User: The target is the Knr4/Smi1-like domain-containing protein from Kineococcus radiotolerans.

Target sequence: MNRYTTSKLPGGRVDAKRLTSALARLEHHLTTQAPQIARGLRPPIEVETLPANDYRPELPLPEEVRIWFAWHDGMTDDPAFRLPSGYSPLPWKYAVKLTDMLTEPNRPDGLAQPGPSMLTLMNVATSYLMVDCNVSPGTVTPVRHWNTHEMATWPGVFAPSLTETVELWNRLLVRGAYRWDADGDDWAADVPVHLTTYGLTQI

Starting nanobody, numbered sequentially along the chain: QVQLVESGGGLVQSGDSLRLSCTASGRTSGIFFMGWYRQAPGKRRELVADIIREGITKYADSVKGRFTISRDNTKDTVYLQMNSLKPEDTAVYYCNAEIVGLFKEYWGKGTQVTVSS

Predicted structure:
């Protein structure tokens, strides 16, 4: 159990059907509101069949991470193809490469770094959503926010799990708080910035 | 399309410094990673240094403390400052740029660095 998270954690057990259903619902919302964004989702991959060269080669990937990439291997184009939350999911290749760079020990730039168990899944500008992969088998993965310009102020928990992250996005879409603005060719949000950027633990 | 043009290579003596430059042109929006790789004769191409738009860097262990990568996003240019050069640094140095969502990697033609003892 990862005790490094806020008082709203630890998370529960993985419910694979719950996460898979939430991802399918998210994709349905993307397809109906912004089909060009939905077409930016890359084909799925089975990450367990790939070399674990730069990411925790001694440990199996958390189940929520496997389900995430089995859904889609990120998105194709960075600023034009993003989820309603504003984040662009990274293909596995670049999720690993960016994580390796962000967590490099003894970096000459002196910037504080995320913990060694983090895996970056998506980003927008200098903000990153990461999952904490130091979890027991069958345990959900806490989602954390990291920002290279604000790292000293708040590297906090975004949500207790990837499942709850996707379910939050779906609830915001259903309520019309996230919506596609066809005139602006972009997602619009009618929610506090802390919810979209810093997640559930900042409400 | 993105084109990468390197400059700054040459022949130097052990202990000398060189600065490599690489400028990207064309459709450079979306370039997230820029970096330097090198290839010595008979060897595989290896990472020397990598940098993202925000300035986060990674270096090969063999060059840490001697080489510094930097990036000027307003000029789409990446630099490699190479100090305390050694004969084992002799290689062709290639500039690399990557656009994440398109799996597009772009490579320069390379610039020769030769360090005599």
């Amino acid at each position: 159990m990862n005790r490094y998270t806020t008082s709203k954690l630890p998370g529960g057990r993985v419910d694979a059907k719950r996460l898979t259903s939430a991802l399918a619902r998210l994709e349905h919302h993307l397809t109906t509101q912004a089909p060009q964004i939905a077409r930016g989702l890359r084909p799925p991959i089975e990450v367990e069949t790939l070399p674990a060269n730069d990411y925790r080669p001694e440990l199996p990937l958390p189940e929520e991470v496997r389900i995430w990439f089995a859904w889609h291997d990120g998105m194709t184009d960075d600023p034009a193809f993003r989820l309603p939350s504003g984040y662009s999911p990274l293909p596995w290749k670049y999720a690993v490469k960016l994580t390796d760079m962000l967590t490099e020990p003894n970096r000459p730039d002196g910037l504080a770094q995320p913990g060694p168990s983090m895996l970056t899944l998506m980003n927008v500008a200098t903000s990153y959503l990461m999952v904490d992969c130091n979890v027991s088998p069958g345990t959900v993965t806490p989602v954390r926010h990291w920002n290279t310009h604000e790292m000293a102020t708040w590297p906090g928990v975004f949500a207790p799990s990837l499942t709850e992250t996707v379910e939050l996005w779906n609830r915001l879409l259903v309520r019309g708080a996230y919506r596609w603005d066809a005139d602006g060719d972009d997602w619009a949000a009618d929610v506090p910035v802390h919810l979209t950027t810093y997640g559930l633990t900042q409400i | 399309q993105v084109q990468l043009v390197e400059s700054g290579g040459g022949l130097v003596q052990s202990g000398d410094s060189l600065r490599l430059s690489c400028t990207a042109s064309g459709r450079t929006s979306g370039i997230f990673f820029m970096g330097w790789y090198r290839q010595a004769p008979g060897k595989r191409r290896e990472l020397v240094a990598d940098i993202i738009r925000e300035g986060i860097t990674k270096y090969a262990d063999s060059v840490k403390g001697r080489f510094t990568i930097s990036r000027d996003n307003t000029k789409d240019t990446v630099y490699l400052q190479m100090n305390s050069l050694k004969p084992e640094d002799t290689a062709v140095y290639y500039c690399n740029a990557e656009i994440v969502g398109l799996f597009k990697e772009y490579w320069g033609k390379g610039t020769q660095v030769t360090v005599s003892s």

Advisor: All structures and effects here come from computer prediction, with no laboratory measurement behind them.

User: The first candidate is I51->L in the nanobody's CDR2, where I51 only grazes the target's M101. What happens?

Advisor: It is expected to hurt. The model finds no reliable placement for the variant. So little target contact hardly explains that, but isoleucine's shape may help support CDR2.

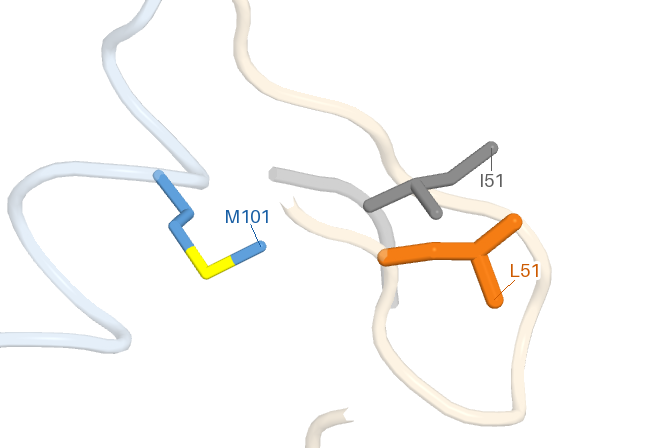
I51->L beside target M101, with the old side chain gray, the new one orange and the target blue. The close-ups each come from a single predicted structure, whose polar contacts are dashed; some don't hold up in repeat predictions, and the text doesn't count them.

User: What about F33->Y? This CDR1 residue rests against the target's Y94, K97, L98 and M101.

Advisor: Binding is predicted to diminish, and the pose becomes uncertain. This largely nonpolar helical patch may offer no partner for the added hydroxyl.

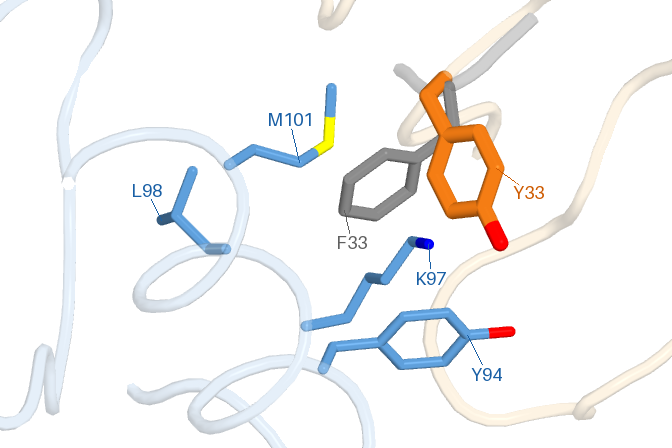
F33->Y with target Y94, K97, L98 and M101.

User: And I51->Y, back at the edge of target M101?

Advisor: This is expected to hurt, leaving no trustworthy pose. Since leucine also fares poorly, the position may be sensitive to shape more than polarity.

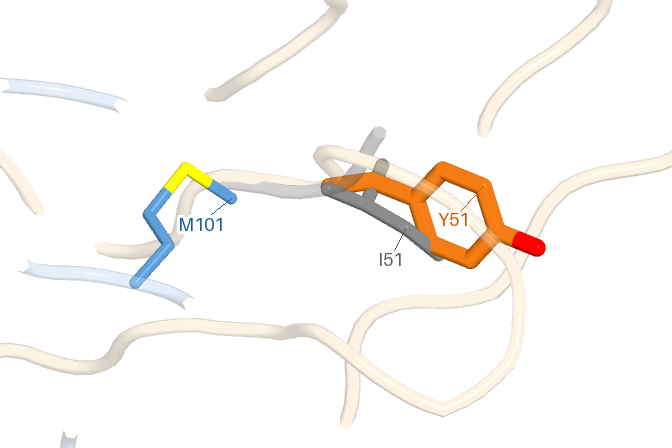
I51->Y near target M101, overlaid on the earlier design's pose.

User: In CDR3, V100 lies against the target's P91 and Y94. How does V100->P fare?

Advisor: It is predicted to boost binding, and this becomes the best design so far. P100 keeps Y94 but leaves P91. In CDR2, I56 gains target L111, and T57 gains a backbone hydrogen bond to target D109. Proline may stiffen CDR3 and seat the whole nanobody more favorably.

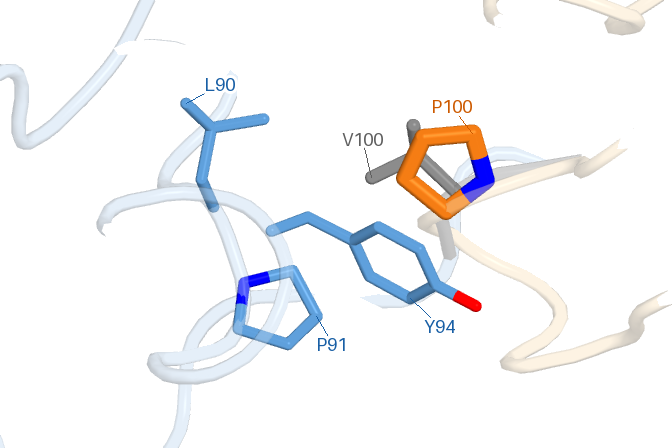
V100->P with target L90, P91 and Y94.

User: With P100 in place, what about T57->F plus L102->H? T57 hydrogen-bonds to target D109, and the nanobody's L102, in CDR3, brushes target D77.

Advisor: The pair is expected to hurt. F57 meets target P108 and H102 meets target D78, but the bonds to D109 disappear. The nanobody's E54 also loses its hydrogen bond to target Y128, and its Y59 leaves P108. Losing polar anchors could be the cause, though neither mutation is tested alone.

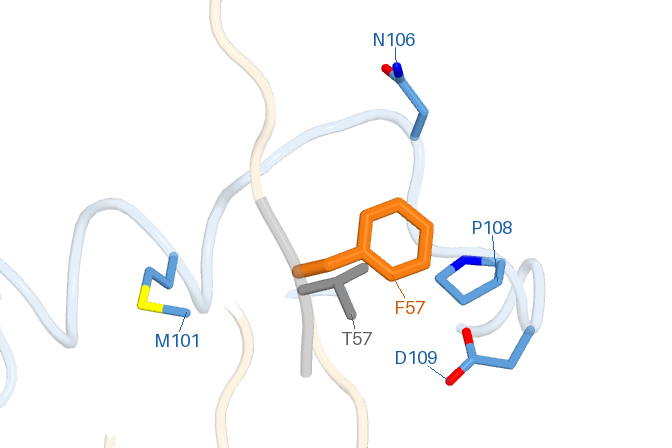
T57->F with target M101, N106, P108 and D109.

User: The next candidate combines R27->T and E105->R. R27 in CDR1 has no lasting target contact, while E105 in CDR3 forms a salt bridge with target K93.

Advisor: Together they are predicted to diminish binding sharply, with no dependable pose. Placing a positive charge by K93 plausibly turns attraction into repulsion, although R27->T may contribute.

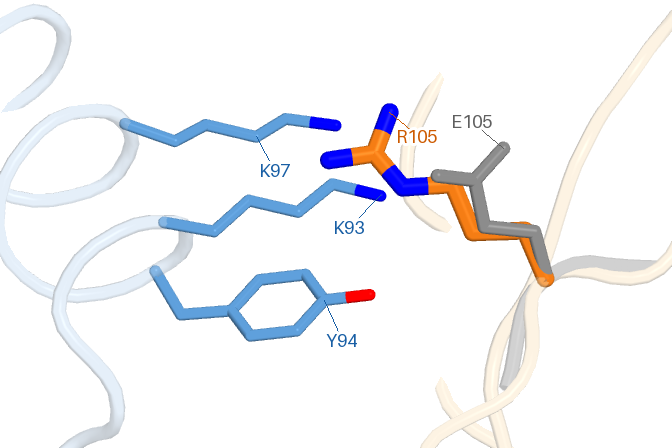
E105->R with target K93, Y94 and K97, overlaid on the earlier design's pose.

User: How about F33->L, replacing the ring that sits on target Y94, K97, L98 and M101?

Advisor: That is expected to hurt badly, and the model cannot settle on a complex. Leucine is nonpolar but smaller. Taken with the tyrosine result, this suggests the patch favors a broad ring without a polar tip.

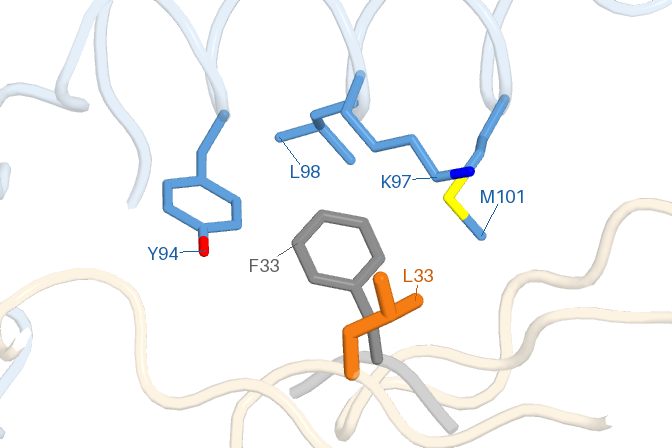
F33->L with target Y94, K97, L98 and M101.

User: What does I51->F do to the position that skims target M101?

Advisor: Predicted binding diminishes greatly, and the placement is unresolved. Leucine, tyrosine and phenylalanine all lack isoleucine's branch next to the backbone, which may matter for packing within the nanobody.

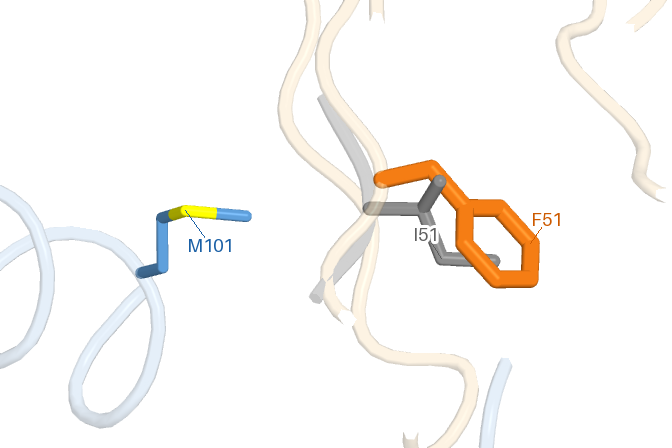
I51->F beside target M101.

User: Now take E54->D with K104->E. In CDR2, E54 touches target T126 and T148 and hydrogen-bonds to Y128 and T148. K104 in CDR3 just reaches target Y94.

Advisor: This pair is expected to help, and both mutations join the best design so far. D54 keeps the hydrogen bonds and the T126 contact. The nanobody's new E104 has no persistent target contact, and its K58 stops packing against target D100. The contacts show no clear gain. A shorter acid might hold its bonds with less flexibility, or the charge reversal might suit the target's basic K93 and K97.

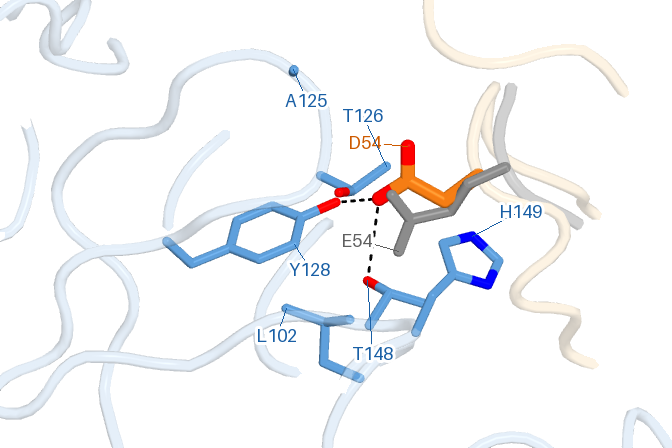
E54->D with target L102, A125, T126, Y128, T148 and H149.

User: What about P100->A with E105->T? P100 rests on target Y94, and E105 pairs with target K93.

Advisor: The combination is predicted to diminish binding severely, and no convincing pose emerges. It removes both proline's rigidity and the charge facing K93, so either loss could be responsible.

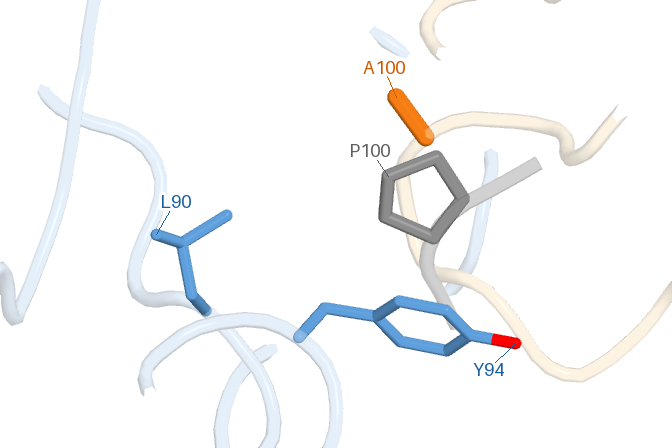
P100->A with target L90 and Y94.

User: And F33->Q with E98->W? F33 covers target Y94, K97, L98 and M101. E98 in CDR3 hydrogen-bonds to Y94 and forms a salt bridge with K97.

Advisor: They are expected to hurt a great deal, leaving the arrangement uncertain. Glutamine puts a polar group on a greasy patch, while tryptophan adds bulk and cannot form the salt bridge. Their separate effects are unknown.

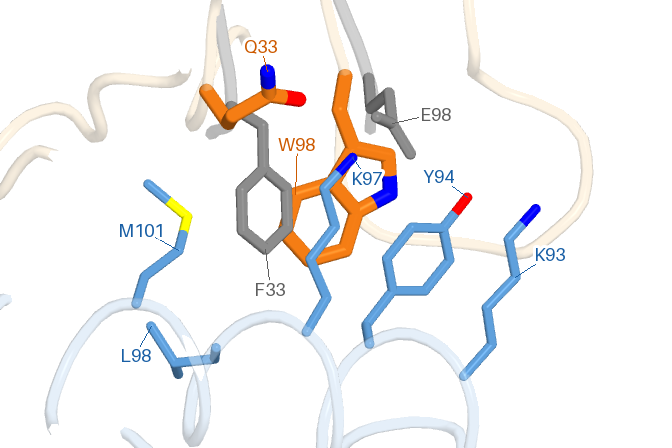
F33->Q and E98->W with target K93, Y94, K97, L98 and M101.

User: Consider D54->T with K58->Y, both in CDR2. D54 touches target T126 and hydrogen-bonds to Y128 and T148. K58 lies on target M101 and forms salt bridges with the target's D100 and E104.

Advisor: Binding is predicted to diminish steeply, and the model has no firm placement. Both charges are removed at once. Threonine may not reproduce the acid's hydrogen bonds, and tyrosine cannot balance the target's negative charges.

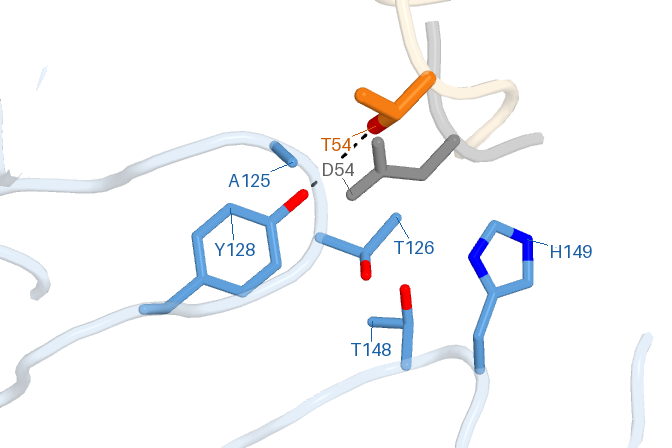
D54->T with target A125, T126, Y128, T148 and H149.

User: F103 in CDR3 contacts the target's R42, P91, K93 and Y94. What comes of F103->V?

Advisor: It is expected to help, so V103 enters the best design so far. Valine keeps R42, P91 and Y94 while giving up K93. A compact nonpolar group may fit this spot more easily, though the contacts alone don't explain the gain.

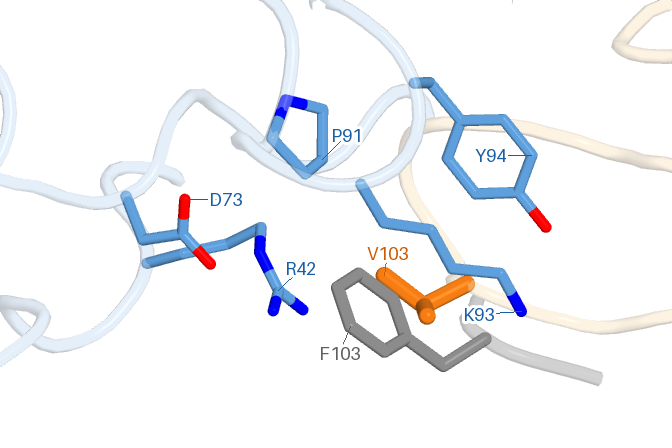
F103->V with target R42, D73, P91, K93 and Y94.

User: What about I52->P? I52 in CDR2 nestles against target L98 and M101.

Advisor: This is predicted to diminish binding substantially. P52 keeps M101 but loses L98, and the nanobody's D54 loses its hydrogen bond to target T148. Proline probably covers less of the patch and distorts the loop.

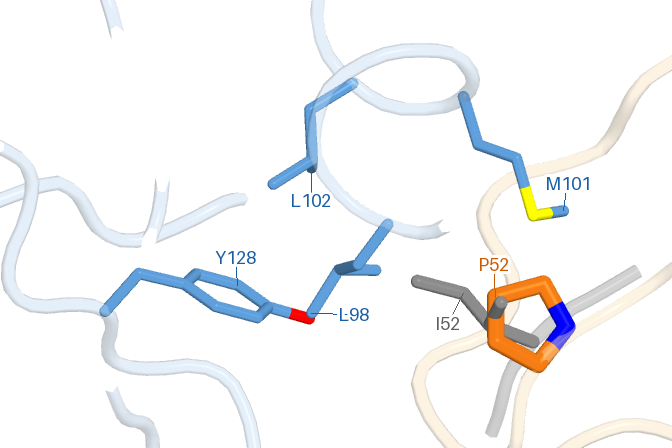
I52->P with target L98, M101, L102 and Y128.

User: And G55->L? G55 in CDR2 makes only glancing contact with target D109 and L111.

Advisor: It is expected to hurt considerably. L55 still only brushes D109 and no longer reaches L111, so its bulk adds no useful packing. The turn may need a backbone shape that glycine adopts most easily.

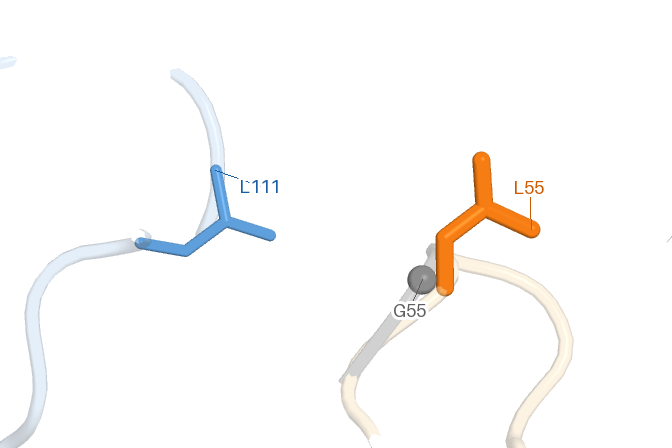
G55->L beside target L111.

User: Which design comes out best overall?

Advisor: The one carrying E54->D, V100->P, F103->V and K104->E. It is predicted to bind far better than the starting nanobody, although confidence in its modelled interface is only moderate.

Final sequence: QVQLVESGGGLVQSGDSLRLSCTASGRTSGIFFMGWYRQAPGKRRELVADIIRDGITKYADSVKGRFTISRDNTKDTVYLQMNSLKPEDTAVYYCNAEIPGLVEEYWGKGTQVTVSS

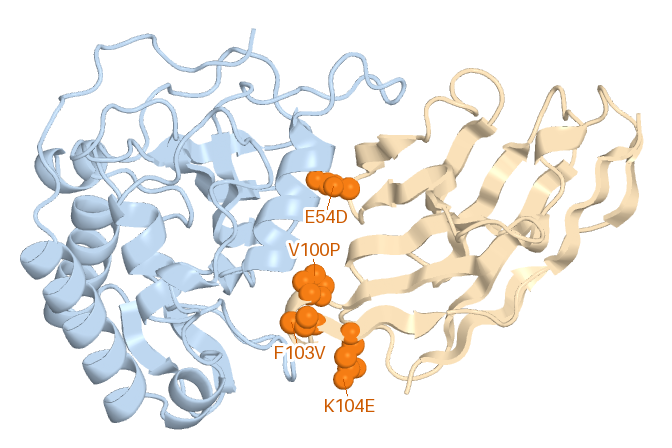
The final complex, with the target pale blue, the nanobody pale orange and side chains that differ from the start as orange spheres.

User: What does this target want from a binder?

Advisor: The predictions favor nonpolar cover for the target's helical patch of Y94, K97, L98 and M101, supplied by the nanobody's F32, F33 and I52. Position 33 does best as phenylalanine, and position 52 favors isoleucine over proline. Near target Y94, CDR3 favors proline at 100 and the smaller valine at 103.

Complementary charges surround this core in the model. The nanobody's D50 and E98 pair with target K97, and its E105 with target K93. Its K58 pairs with target D100 and E104, and its framework K64 also reaches that glutamate. In CDR2, an acid at 54 hydrogen-bonds to target Y128 and T148, T57 bonds to target D109, and I56 packs among target M101, L102, R107, L111 and T148. Support for these roles is less direct, because D50, I56 and K64 are never mutated and the others change only in pairs.

The predictions argue against replacing F33, putting proline at 52, or stripping the charged and hydrogen-bonding partners. They also favor keeping I51 and G55, which hardly touch the target but probably hold CDR2 in shape.